The target was 30S ribosomal protein S25e from Pyrodictium.

Target sequence: MSERSGREYTAFVPESLYKRISKEIKKEKFVTPYMVAEKYNMTVSLAKQVLRRLEKEGIVELYAPNRRAPIYIIKS

Starting antibody Fv: VH: QVQLQQSGAELSKPGASVKMSCKASGYTSTINFIHWIKQRPGQGLEWIGYIFINDGYAEYNQNFKDKATLTADKSSSTAYMELSSLTSEDSAVYYCAREEDALHYWGQGTTLTVSS VL: DIQLTQSPSSLAVSAGDNVTMSCKSSQSLLNDFYKKNRLAWYQQKPGQSPKLLIYWASTRESGVPDRFTGSGSGTDFTLTISRVQVEDLAIYYCHQGKEGNTFGGGTKLEIK

Folding the sequences together gives this model.
Amino acid sequence: MSERSGREYTAFVPESLYKRISKEIKKEKFVTPYMVAEKYNMTVSLAKQVLRRLEKEGIVELYAPNRRAPIYIIKS
Amino acid sequence: QVQLQQSGAELSKPGASVKMSCKASGYTSTINFIHWIKQRPGQGLEWIGYIFINDGYAEYNQNFKDKATLTADKSSSTAYMELSSLTSEDSAVYYCAREEDALHYWGQGTTLTVSS
Amino acid sequence: DIQLTQSPSSLAVSAGDNVTMSCKSSQSLLNDFYKKNRLAWYQQKPGQSPKLLIYWASTRESGVPDRFTGSGSGTDFTLTISRVQVEDLAIYYCHQGKEGNTFGGGTKLEIK
């Protein structure tokens, strides 16, 4: 991993990427961390953070809790 | 360490097009957002747009939608910007920058001079 | 569109002085998830590319001296430079990335 003076590159999703995801995900009926990670070339850990943020912002709702592969549904 | 190397200075005539490049190196992340910023002589910074190198997805400042076209080559980690229908207003230094939490890494700039 | 207004447009100080400069946003820059404001400060020395100083309003980029301090929240933000040094001669820009991308007009710092 490239070091930028001790900062972990995966700490936050870039805001531009988050905004893109929040627009595009509204076209889906459900989403998992794997789907986000694969489509946007990120780690599953970072994809889980994205989905938690989307949930806090009311864009998705946790439908099926699961440690590895929670399922979220799009709220509209 | 991340480095952004931009292509050399350009001298162009009004009405022509120019394409400049920004090559990213020294990173391990697959998330590559390259922003383009314009700075006219003696003036401030103006955001043009960004491109996600991974798949070529781009967003533009509305003021540049008909002026700039952003493309990318994933295999070489290179972003490109083409400016069309050049006028004297396009004479500026153009920077590329890589987004993480902010624009953490900047290229050295490409100077474009549009002369009659 | 979010507008950023910087003031003053320029100032001149003596080495060793403390200076502050302002960036005001037309809309709140608070990100509710991170509880942080999406505002950055950049330094551009003559003939050079901009350099990131502060992001998320108050986090210093690695390698930036402690004398650079970002503060503020919502719509009002301040960059403070304590014990200004000759090499701080630059134009300072704020930037927001909450809605689109906007730079402020800049504050030119001169050292007498």

Every structure here was predicted, and every verdict on binding was computed from those structures rather than measured.

The first trial combined H104L in the heavy chain (HC) with Y34N, R38H and S62Y in the light chain (LC), each chain numbered sequentially. LC Y34, in CDR-L1, lay against target F12 and hydrogen-bonded to target Q49, while LC R38 rested on target E15. The other two had no lasting contacts. The predicted effect was negative. LC H38 still reached target E15, but LC N34 lost the tyrosine's partners. No single mutation could be blamed.

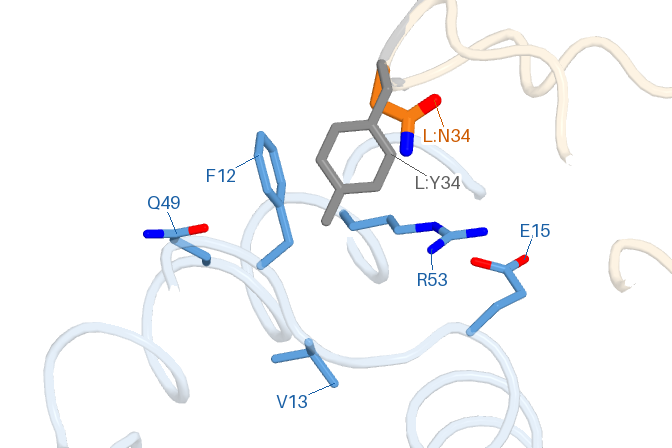
LC Y34N near target F12, Q49 and R53, with the old side chain gray, the new one orange and target residues blue. Each close-up shows one of several predicted models, with close polar atoms joined by dashes; some don't hold up in repeat predictions, and the text doesn't count them.

Trial 2 made HC N32Q, lengthening a CDR-H1 side chain that had no regular partner on the target. The model found binding about as likely as before. The glutamine found no partner either.

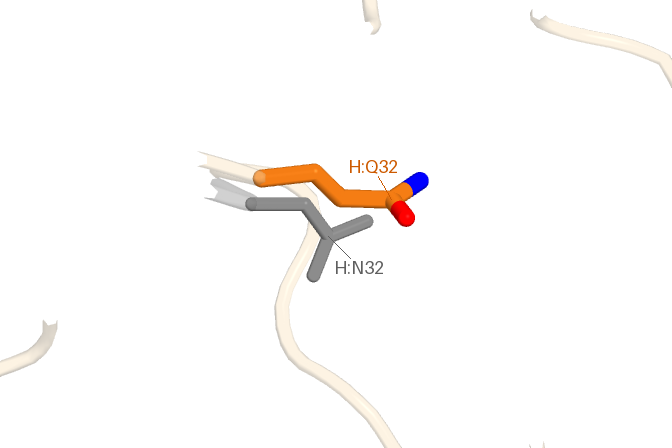
HC N32Q, with no target residue close enough to draw.

In trial 3, HC F33A removed a CDR-H1 ring that sat against target S16 and L17. This was predicted to stabilize the complex greatly, and the variant became the parent sequence. The alanine only grazed target S16, but HC F52 gained contact with target S16 and R20, while HC E99 lost contact with target P14. The bulky ring may have kept neighboring residues from settling against this target helix.

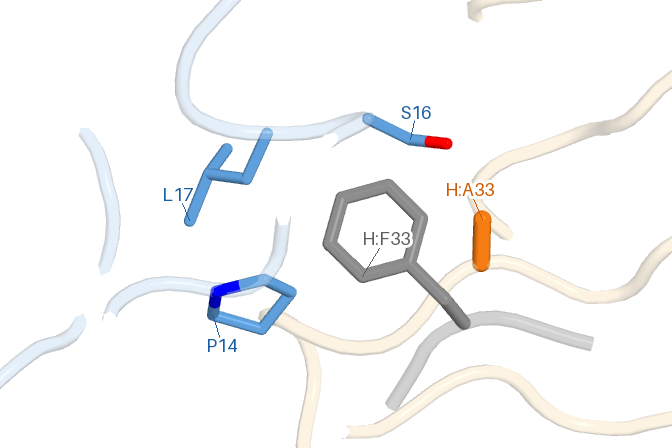
HC F33A beside target P14, S16 and L17.

Trial 4 tested HC S29A, at a CDR-H1 serine with no persistent contact in the new parent sequence. The predicted effect was neutral, and the serine stayed. The alanine leaned on target E8, apparently to little benefit.

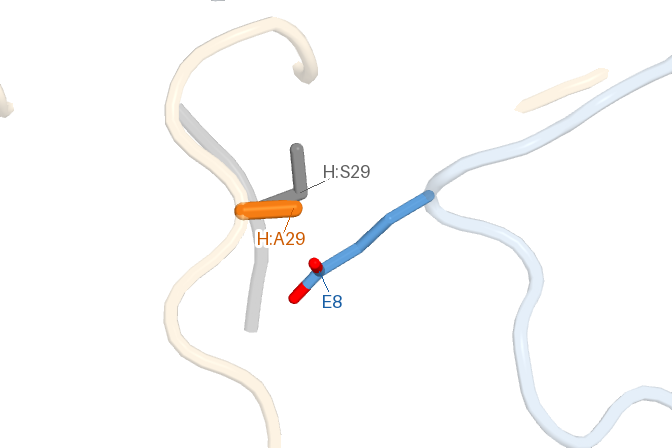
HC S29A beside target E8.

Trial 5 brought together HC E100Y and LC F33Y, R38F and E99D. The glutamates, in CDR-H3 and CDR-L3, formed salt bridges with target R7 and K19, respectively. LC F33 lay across target Q49, R52, R53 and K56, and LC R38 brushed target E15. In silico, the variant roughly matched the parent sequence and was not kept. Both bridges disappeared, and CDR-L1 lost contact with target Q49 and R52. However, HC Y100 hydrogen-bonded to the backbone of target R7 and LC F38 settled against target E15, so gains may have offset losses.

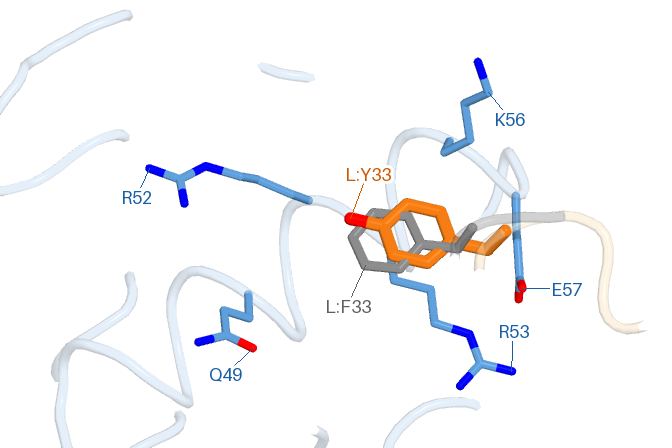
LC F33Y with target Q49, R52, R53 and K56.

Trial 6 introduced HC I53T at a CDR-H2 position that did not engage the target. It was computed to be neutral and was set aside. The threonine also stayed clear, and a new contact between HC Y27 and target R4 brought no evident advantage.

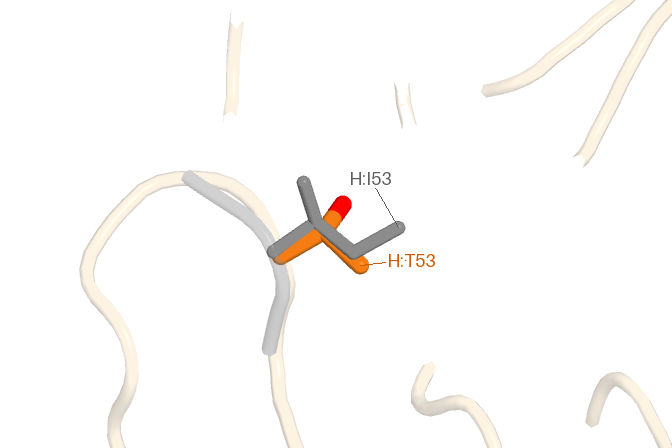
HC I53T, with no target residue within drawing range.

In trial 7, LC D32Q removed a CDR-L1 charge that only skimmed target K56. Predicted stability was essentially unchanged, and the parent sequence stood. The glutamine made the same glancing contact, suggesting that the charge had contributed little.

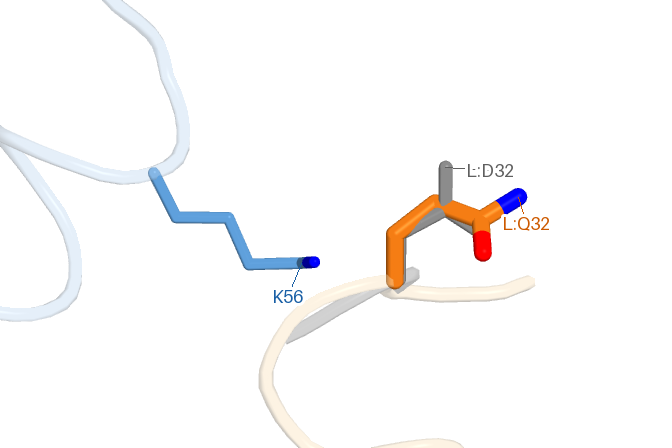
LC D32Q near target K56.

Trial 8 combined HC Y57R and E99D with LC F33L and Y55P. HC Y57, in CDR-H2, rested on target R20. HC E99, in CDR-H3, hydrogen-bonded to the backbone of target E15 and S16 and to that serine's side chain. LC F33 covered the target helix from Q49 to K56, and framework residue LC Y55 grazed target R7. The set was computed to be strongly unfavorable. The model could not place the antibody reliably, so there were no new contacts to interpret. Shortening HC E99, removing aromatic rings or putting proline in the framework could each have contributed.

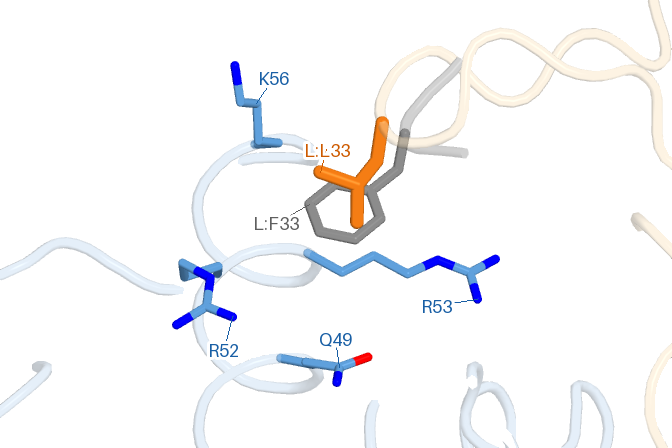
LC F33L with target Q49, R52, R53 and K56.

Trial 9 made HC Y57E alone, replacing the ring on target R20 with an acid. The variant underperformed the parent sequence in silico. The glutamate still lay along target R20, but it also came close to target E24. An acid can look attractive beside an arginine, yet here repulsion from the next helical turn, perhaps with the loss of the ring, probably outweighed any attraction.

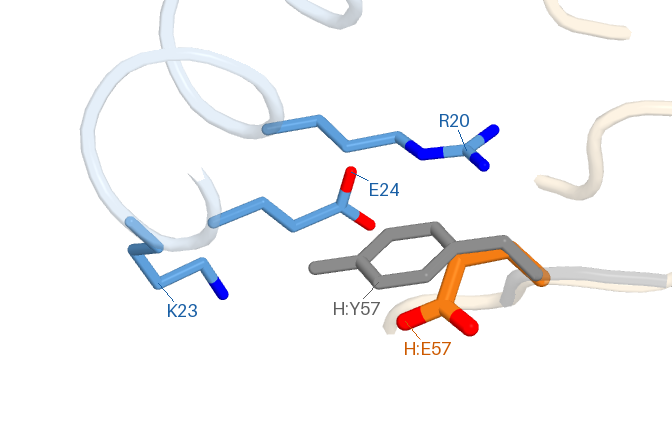
HC Y57E beside target R20, K23 and E24.

Trial 10 tested LC Y34D, at the tyrosine that contacted target F12, Q49 and R53 and hydrogen-bonded to the glutamine. By the model, this variant was about equally likely to bind, and it was not carried forward. The aspartate held none of those contacts, while LC R38 gained a salt bridge with target E15 and approached the like-charged target R53. Either the bridge compensated, or the tyrosine mattered less than its contacts implied. Losing this ring therefore need not explain the first trial.

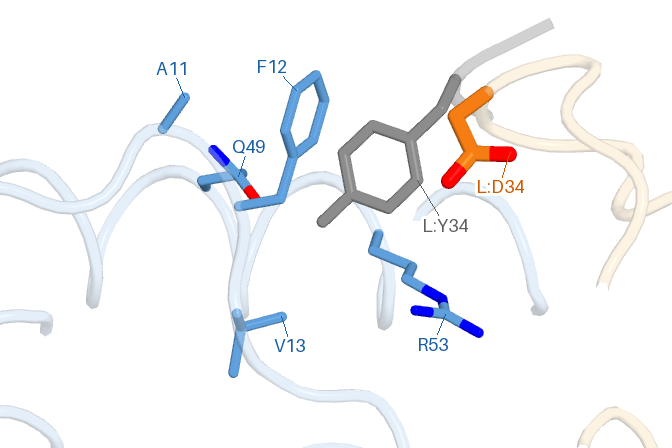
LC Y34D near target F12, Q49 and R53.

Trial 11 joined HC Y27R, N32Q and I34L in CDR-H1 with LC G97N in CDR-L3. HC Y27 lay on target G6, HC N32 brushed target P14, HC I34 had no regular contact, and LC G97 skimmed target E15. The predicted effect was positive, and all four mutations entered the parent sequence.

The new side chains did little directly. HC R27 and L34 had no steady partners, HC Q32 grazed target T10 and P14, and LC N97 only brushed target E15. Elsewhere, HC T30 gained backbone and side-chain hydrogen bonds to target E8, LC R38 formed a salt bridge with target E15, and LC F33 left target Q49. A subtle reshaping of CDR-H1 may explain the gain, though no one mutation can take the credit, and HC N32Q alone had been neutral in the starting sequence.

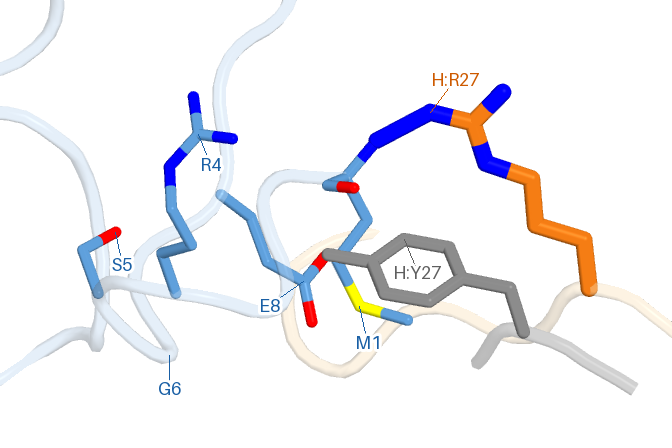
HC Y27R near target R4, G6 and E8.

Trial 12 made HC T30N, Y57W, E99R and E100L. HC T30 hydrogen-bonded to target E8 and N41, HC Y57 rested on target R20, HC E99 held target E15 and S16, and HC E100 grazed target P14. These mutations were predicted to destabilize the complex severely. The antibody shifted, and the hydrogen bonds from HC positions 29, 30 and 99 vanished. HC W57 stayed on target R20, while HC R99 and L100 met target P14 and T10, respectively. Arginine's side chain cannot accept hydrogen bonds as glutamate's does, which plausibly accounted for part of the loss.

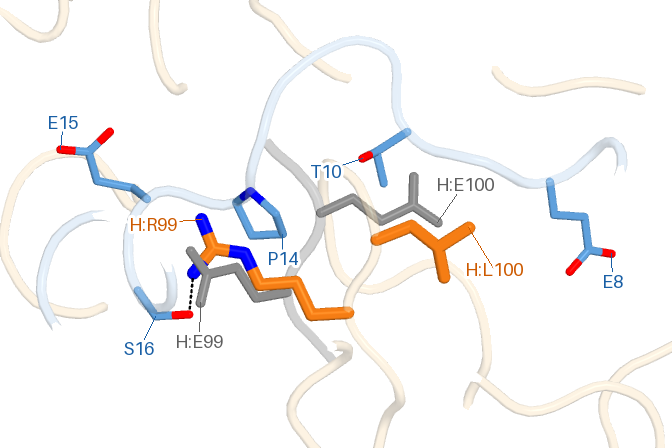
HC E99R and E100L with target T10, P14, E15 and S16.

In trial 13, HC Y50W, Y57D and D101N accompanied LC D32H. The CDR-H2 tyrosines sat against target S16 and R20, respectively, while HC D101 lightly touched target F12 and LC D32 skimmed target K56. The model rated this variant far less likely to bind. HC W50 gained a hydrogen bond to target S16 and HC D57 a salt bridge with target R20, but that aspartate also lay near target E24. HC S29 and T30 lost their bonds to target E8. That loss and the repulsion suspected in trial 9 may have overwhelmed the new interactions.

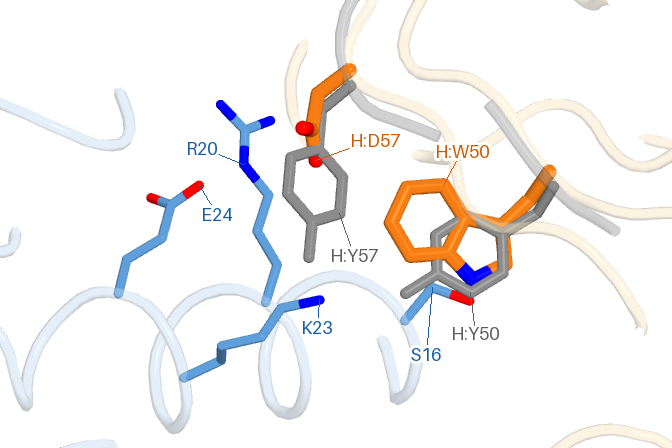
HC Y57D and Y50W with target S16, R20, K23 and E24.

Trial 14 combined HC I31V, Y50F and E99N with LC E99K. HC I31 nestled among target E8, P14 and L17, HC Y50 touched target S16, HC E99 hydrogen-bonded to target E15 and S16, and LC E99 paired with target K19. The variant underperformed by a wide margin in silico. HC V31 contacted target L17 and M42 and HC F50 stayed on target S16, but HC N99 lost the glutamate's hydrogen bonds. The light-chain charge reversal removed the bridge to target K19, and the CDR-H1 bonds to target E8 went too. These polar losses probably outweighed a new bridge between HC E100 and target R7.

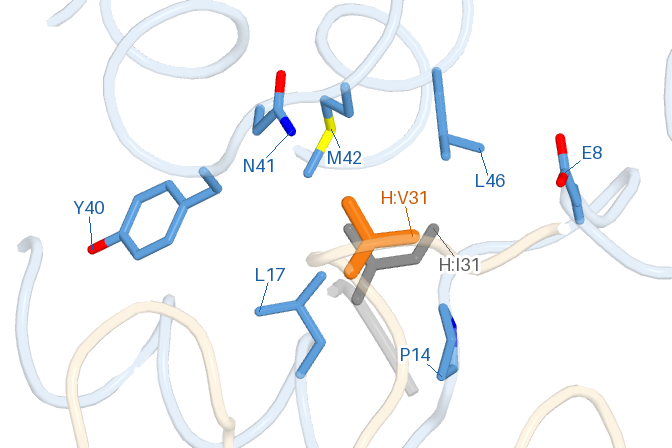
HC I31V among target E8, P14, L17 and M42.

Trial 15 tested HC T28N, at a CDR-H1 threonine without a steady partner. It was computed to make little difference and was not adopted. The asparagine reached target E8 only faintly.

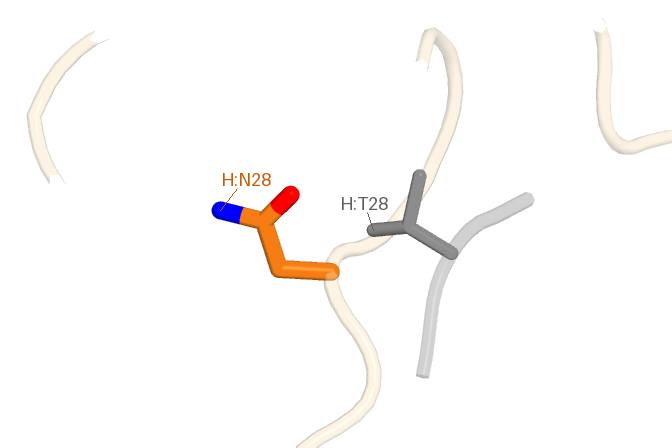
HC T28N, with no target residue near enough to show.

The best design overall came from trial 11, carrying HC Y27R, N32Q, F33A and I34L with LC G97N. It far outperformed the starting antibody in silico.

Final sequence: VH: QVQLQQSGAELSKPGASVKMSCKASGRTSTIQALHWIKQRPGQGLEWIGYIFINDGYAEYNQNFKDKATLTADKSSSTAYMELSSLTSEDSAVYYCAREEDALHYWGQGTTLTVSS VL: DIQLTQSPSSLAVSAGDNVTMSCKSSQSLLNDFYKKNRLAWYQQKPGQSPKLLIYWASTRESGVPDRFTGSGSGTDFTLTISRVQVEDLAIYYCHQNKEGNTFGGGTKLEIK

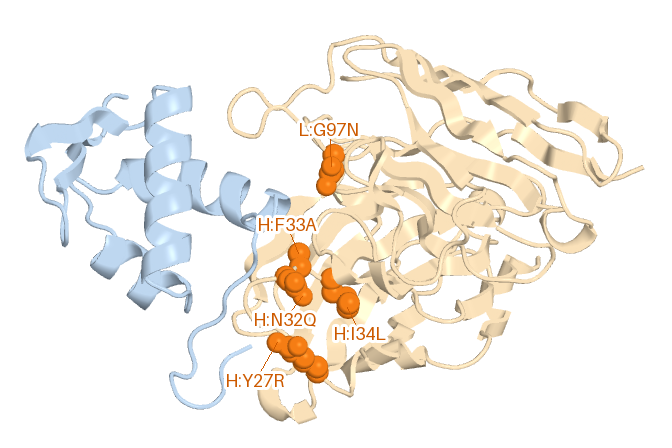
The whole final complex, with the target pale blue, the binder pale orange and side chains that differ from the start as orange spheres.

The predictions favored a close fit around the target helix bearing S16, L17 and R20. The clearest lesson was to keep HC position 33 small, with alanine beside the aromatic HC Y50, F52 and Y57. In the favored design, acids at HC D55, HC E59 and LC E99 paired with target R20, K23 and K19, respectively, and HC E99 and H35 hydrogen-bonded to target S16. The small polar HC S29 and T30 held target E8, next to the hydrophobic HC I31. LC F33 and Y34 laid rings against the target helix around R53, though the tyrosine was replaceable, and LC R38 paired with target E15. Most of these roles were inferred from contacts rather than tested singly.

The predictions argued against a bulky ring at HC position 33 and an acid at HC position 57, near target E24. They also favored keeping glutamate at HC position 99 and preserving the hydrogen bonds to target E8, although that evidence came only from combined mutations.